# Designing a nanobody against a Halomonas DUF2170 family protein

The target is a DUF2170 family protein from Halomonas: MTSITSIKNDIAEHVMWNLDLQHDCIRITNDDEIDVYLAHHGHQIIIESLLFESDAVIDSASLNDHILRTHQLLPLSSVGIKNIGGVDYYIAFGALSSTSSSQDIIHEIDVLMSNIPKFVSAYSDHIRVGEPA

The starting nanobody, numbered sequentially along its chain, is: QVQLQESGGGLVQSGGSLRLSCAASRNWFLFFKVGWYRQAPGNQRELVASIRGEDSTDYVDSVKGRFTISRDIAENTVYLQMNSLNPEDTAVYYCKGEGRLSGRFYDYWGKGTQVTVSS

The two are predicted to dock like this:
């Protein structure tokens, strides 16, 4: 059985990312200050990063349709909606078997980090500019 | 902190061309919108051109057909190609990046670059 702590120790030897162990996840931050959260849930390791909150979206039906048609075009990462602390967020995420190697986990994180700017750019026409009111 | 730096300004004769560049200091520019603005002496800063996403562009009427905004995501750079320049285009040109990441809003201005078009 792989623990979140052992995952952190294993990947820390091979990366230059900042790894911060929290209650039930690892916060992973690269030099571009992109945050990825890694969690272990039963048979899966989930890595995820927040894109934007749902209340920043101009027309969620239009955006959701566009996401469903396009998110698979980027490798290894998907887009979904997750409720966090009572707030709905659009997230980019990847899922791995809990038996995945450290190299597989590192690769998945690296790809997710490289995809974040691409997802944000691809969906930016659906997001309000400026601070929410 | 993200820093934006404009380059490519200078003195050019009427009818000439310049290409402005706006580069971000870090690769987390996750900008929803990047805009070029200009300010002539005694005037307010005005939007000239903007780009959202891959190719959603908008231009003020006075530059349509002459200016082209584009983005190179790999180089983390936004360009403004300015053709058929006239003296009325003389101004300090600023880039502004607006973006969102992890629930945070980003709003950064560059320092500006002078464009002077002689008659």

All structures and binding outcomes here are computed predictions, not laboratory measurements.

Design 1. The change is S102N, in the binder's CDR3. The starting nanobody has no reliable placement on the target, so S102 has no assignable contacts. The design comes out far ahead in the prediction and becomes the running best. N102 hydrogen-bonds to the backbone of target E33 and D35 and to the D35 side chain, and rests against I34 and D35. Its amide reaches farther than a serine hydroxyl and offers separate donor and acceptor groups, which probably lets it fasten onto this strand.

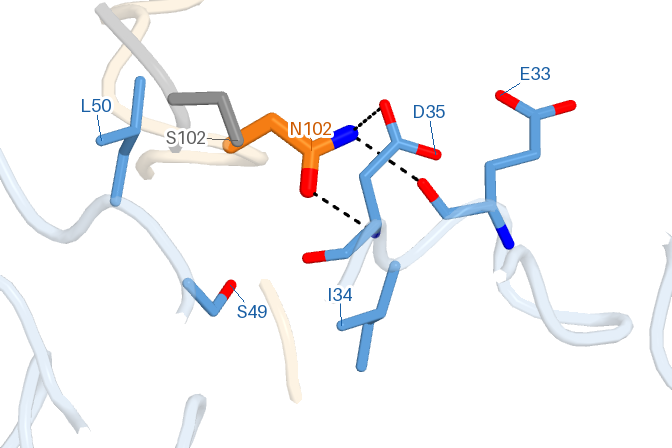
S102N beside target E33, I34 and D35, with the old side chain gray, the new one orange and target residues blue. Each close-up shows one of several predicted models, with close polar atoms joined by dashes; the discussion ignores those that don't recur across predictions.

Design 2. R26T in CDR1 is paired with G103D in CDR3. R26 hydrogen-bonds to the backbone of target D31, and G103 bonds backbone to backbone with target L50. The pair is predicted to be very harmful, and no dependable complex forms. A side chain at 103 may obstruct the close approach of the backbones, though losing R26 could also matter.

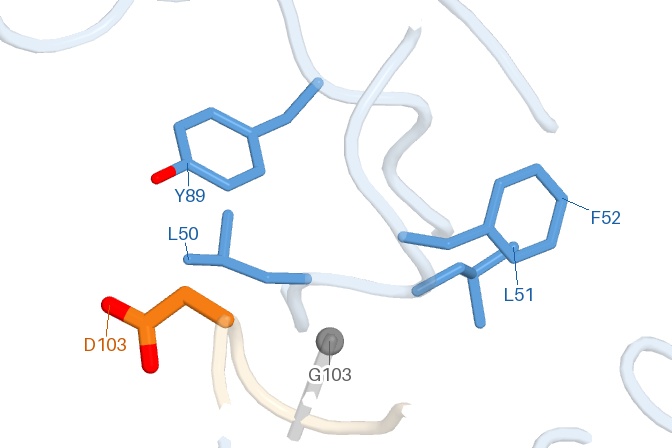
G103D near target L50, L51, F52 and Y89.

Design 3. F29Y and F32W in CDR1 accompany R52K in CDR2. F29 touches target D32 and P117, F32 touches target V120, S124 and V129, and R52 forms a salt bridge with target D125. The prediction comes out about level, so design 1 remains the running best. Y29 keeps P117, W32 keeps S124 and V129, K52 keeps the salt bridge, and binder L30 now meets target I34. Preserving the rings and the positive charge seems to preserve most of their function.

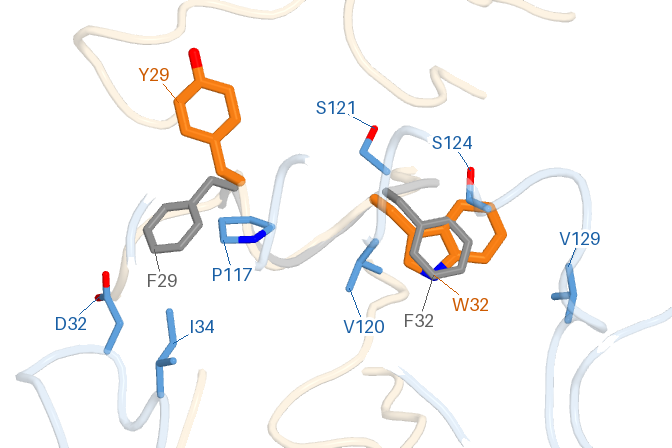
F32W and F29Y among target D32, P117, V120, S124 and V129.

Design 4. N102V replaces the amide bonded to target E33 and D35 with a branched hydrocarbon. The result is expected to be a much weaker binder, with no settled position on the target. Valine's side chain cannot hydrogen-bond, which suggests that filling space here is insufficient.

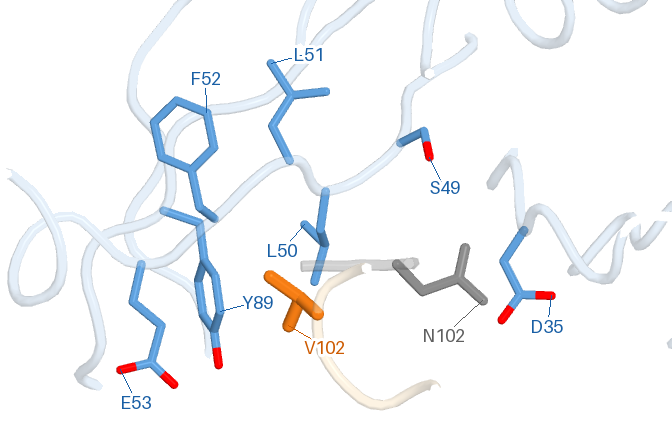
N102V with target D35, S49 and L50.

Design 5. R100K and N102Q alter two CDR3 residues: R100 lies against target F52, and N102 holds target E33 and D35. This design falls far behind in the prediction and cannot be placed reliably. Glutamine retains the amide, but its extra carbon may put that group out of register with the strand. The effect of K100 cannot be separated.

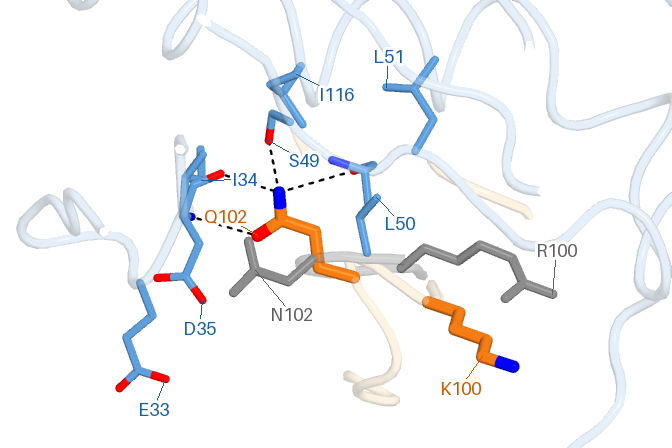
N102Q and R100K near target E33, I34, D35 and L50.

Design 6. N27Y changes a CDR1 residue touching target D32, while N102D changes the partner of target E33 and D35. Together they are predicted to be strongly harmful, leaving the binding geometry uncertain. Aspartate has asparagine's shape but lacks its donor group, and may be repelled by this acidic stretch. The bulkier Y27 could contribute too.

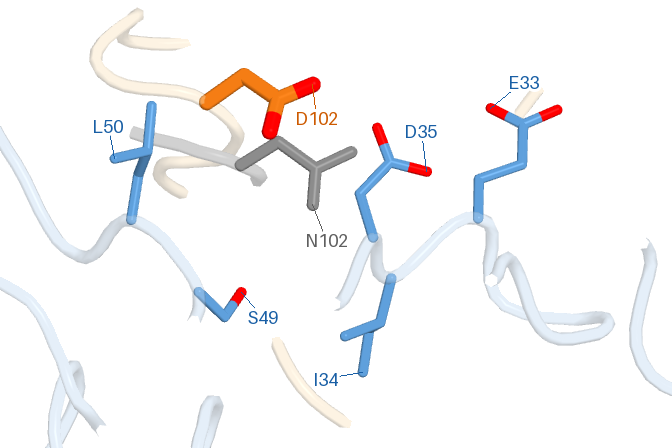
N102D beside target E33, I34 and D35.

Design 7. N27G, L101N and N102T all face one target segment, where N27 touches D32, L101 touches E33 and I34, and N102 bonds to E33 and D35. A much weaker binder is expected, and no clear complex emerges. Threonine may be unable to reproduce the amide's bonds, but the other two changes could also loosen the fit.

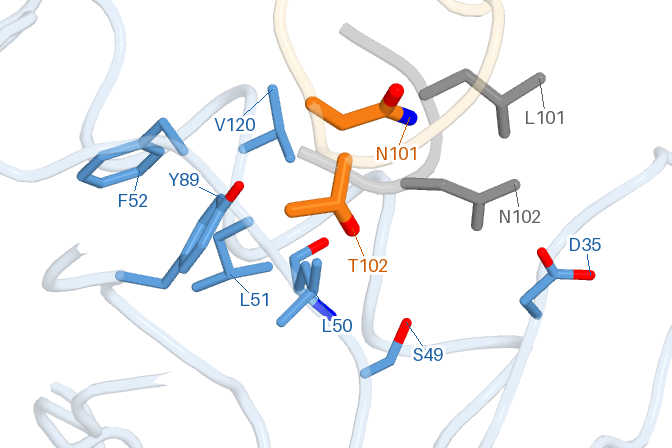
N102T and L101N, overlaid on the earlier design's pose, with target D35, S49 and L50.

Design 8. F29V removes the ring that rests on target D32 and P117. It is predicted to be harmless, with no advantage over the running best, and is not kept. V29 makes no lasting target contact, so the ring's contacts appear dispensable.

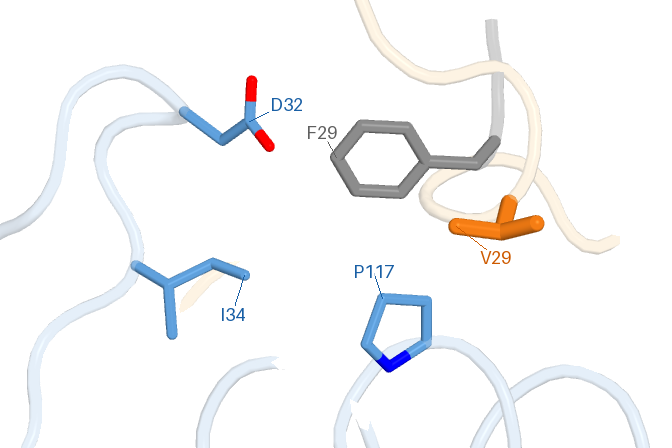
F29V near target D32, I34 and P117.

Design 9. E54S and S56T change two CDR2 residues that have no consistent target contact. The design comes out ahead in the prediction and becomes the running best, carrying both changes along with N102. S54 and T56 each hydrogen-bond to target D125, the backbones of binder G53 and S54 bond to target S124, and binder R52 settles against D125. Removing glutamate's negative charge plausibly lets the loop approach this acidic helix end, although neither change is tested alone.

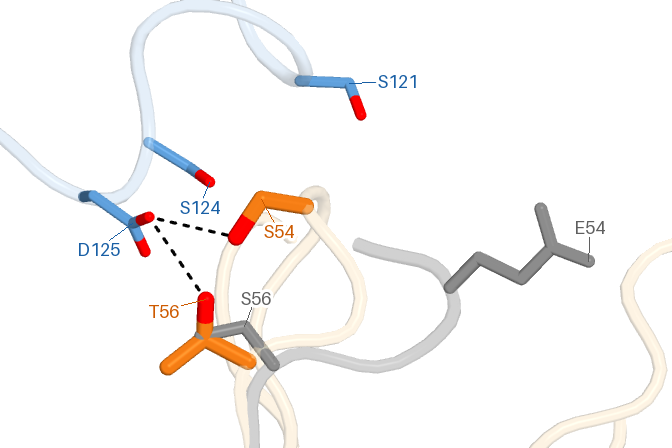
E54S and S56T, with the old binder overlaid on the new pose, beside target S121, S124 and D125.

Design 10. L101H and N102I replace the leucine touching target E33 and I34 and the asparagine bonded to target E33 and D35. The prediction puts this design far behind the running best, without a trustworthy placement. Isoleucine, like valine, has no polar group to offer the strand, a likely cause to which H101 may add.

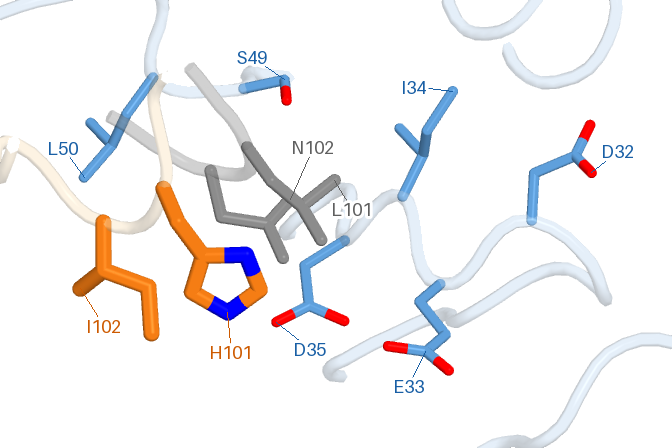
N102I and L101H, overlaid on the earlier design's pose, with target D32, E33, I34 and D35.

Design 11. K96Y and G103E both fall in CDR3. K96 has no regular target partner, whereas G103 bonds to the backbone of target L50. The combination is predicted to be very harmful, and the complex is no longer well defined. As in design 2, a side chain at 103 may crowd the target strand, though Y96 could also disturb the loop.

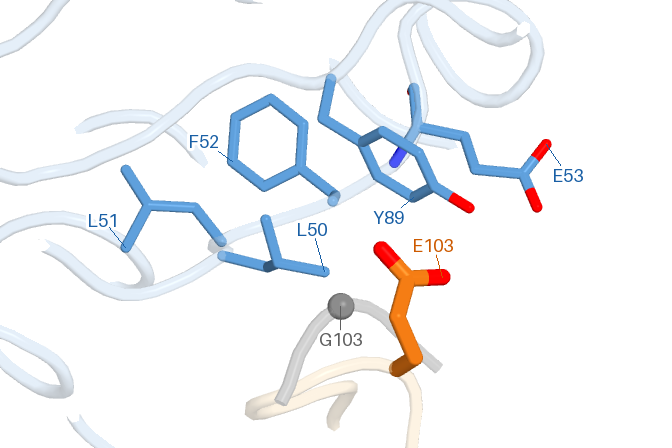
G103E near target L50, F52, E53 and Y89.

Design 12. K96N changes that same noncontacting lysine by itself. Predicted binding is essentially unchanged, and K96 stays. N96 also makes no stable contact. Elsewhere, binder F105 gains target P132, while binder N27 and F29 lose target D32 and I34, respectively. A positive charge at 96 therefore seems unnecessary.

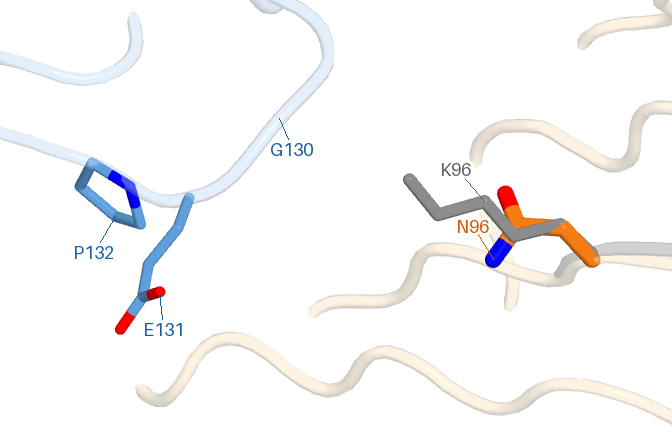
K96N with target G130, E131 and P132.

Design 13. F29Y, S54H and N102D span all three binding loops. In the running best, F29 touches target D32, I34 and P117, S54 bonds to target S124 and D125, and N102 bonds to target E33 and D35. This design is expected to bind far more weakly, and it finds no convincing position. Since Y29 is tolerated in design 3, the likelier causes are D102 facing acidic residues, the larger H54, or both.

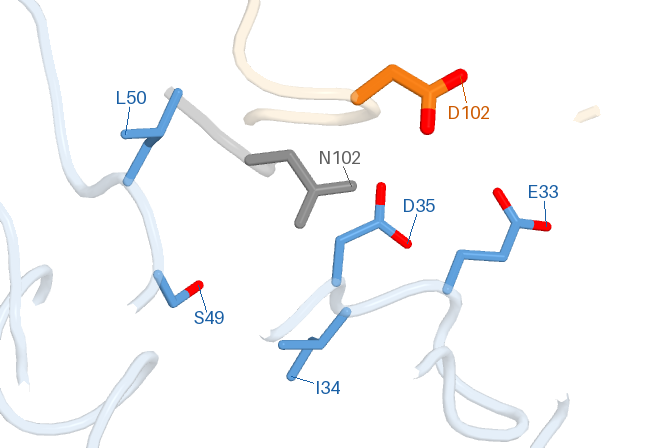
N102D, overlaid on the earlier design's pose, beside target E33, I34 and D35.

Design 14. G53D, R100H and G103N come together. The G53 backbone bonds to target S121 and S124, R100 touches target F52, and G103 pairs with target L50. In the prediction the design drops far behind, with its placement unresolved. Both glycines make contact through their backbones, so added side chains may interfere. The role of H100 is unknown.

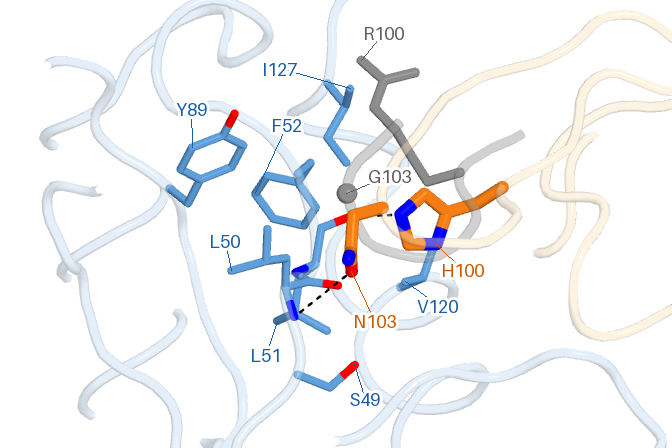
R100H and G103N among target L50, F52, V120 and I127.

Design 15. G53V and G103N replace the same glycines, one bonded to target S121 and S124 and the other to target L50, while retaining R100. The changes are predicted to be severely harmful and yield no credible complex. At least one glycine thus appears important, perhaps for its small size or backbone flexibility, even when no charge is introduced.

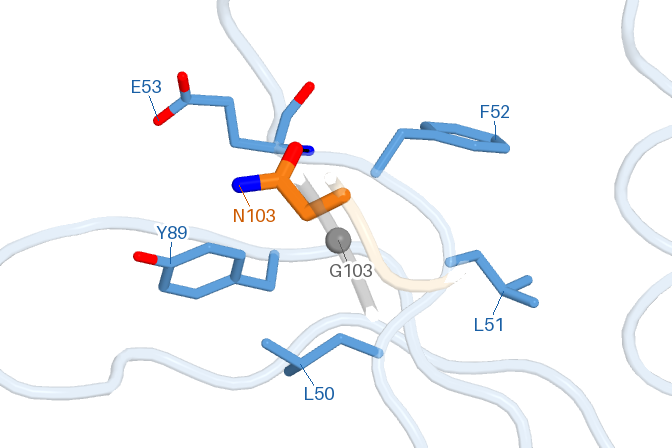
G103N near target L50, L51, F52 and Y89.

Design 16. N102L puts a nonpolar side chain of similar size in place of the amide bonded to target E33 and D35. A far weaker binder is expected, and its orientation is uncertain. Together with N102V, this single change suggests that hydrogen bonding matters more here than bulk.

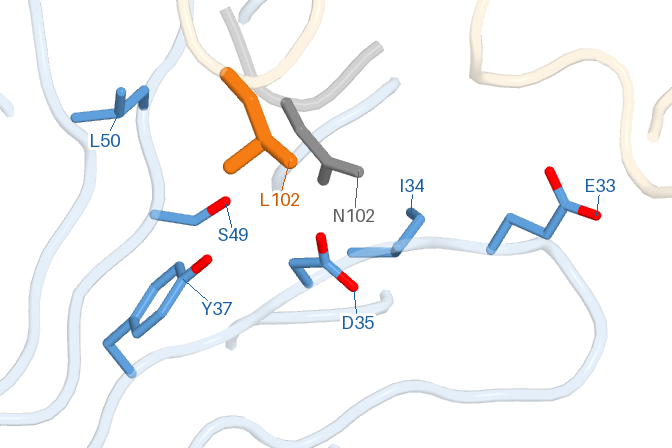
N102L beside target E33, I34, D35 and Y37.

Design 17. E98D, R100L and F105R all lie in CDR3. E98 bonds to the backbone of target G130, R100 touches target F52, and F105 touches G130. The set is predicted to be helpful and is kept. D98 rests on target V129, while L100 contacts target F52, V120 and I127. R105 lies against target A56 and G130 and bonds to the backbone of target R128. Binder R52 also gains contact with target S124, and binder F29 loses target I34. Leucine probably suits the hydrophobic patch, and arginine can donate to an exposed backbone carbonyl, but no single change can be credited.

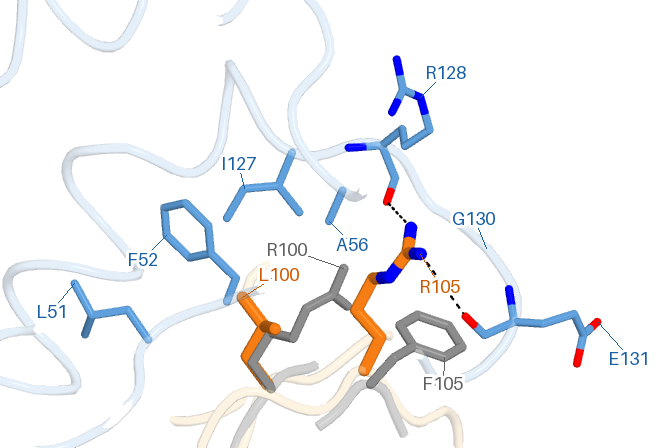
R100L and F105R among target F52, A56, I127, R128 and G130.

Design 17 is the best overall, carrying E54S, S56T, E98D, R100L, S102N and F105R. It comes out far ahead of the start in the prediction, with moderate confidence in its modelled interface.

Its sequence is: QVQLQESGGGLVQSGGSLRLSCAASRNWFLFFKVGWYRQAPGNQRELVASIRGSDTTDYVDSVKGRFTISRDIAENTVYLQMNSLNPEDTAVYYCKGDGLLNGRRYDYWGKGTQVTVSS

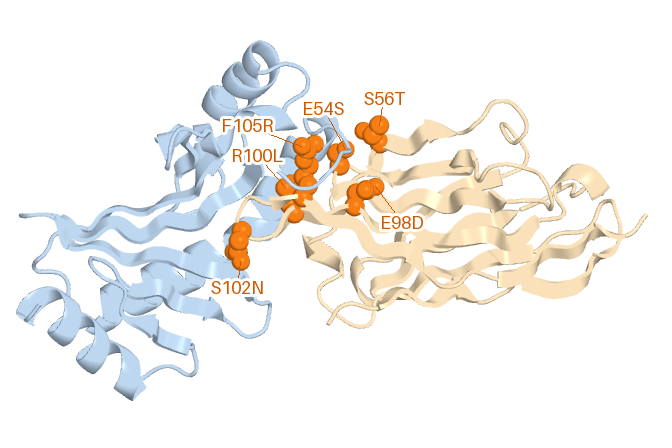
The whole final complex, with the target pale blue, the binder pale orange and side chains that differ from the start as orange spheres.

Above all, the predictions favor asparagine at binder position 102, where a neutral amide bonds to the target strand at E33 and D35. They also favor keeping glycine at 103 and 53, whose backbones meet target L50 and S124, although neither is changed in isolation. In CDR2, they favor small hydroxyl side chains at 54 and 56, facing target D125. In CDR3, they favor D98, L100 and R105 as a set, placing a hydrophobic side chain against target F52, V120 and I127 and a long hydrogen-bond donor beside target R128.

Binder positions 29 and 96 appear more permissive, accepting valine and asparagine, respectively. The predictions argue against nonpolar side chains at 102 and, on the less direct evidence of combined changes, against acidic or longer ones there and against adding side chains to the two contacting glycines.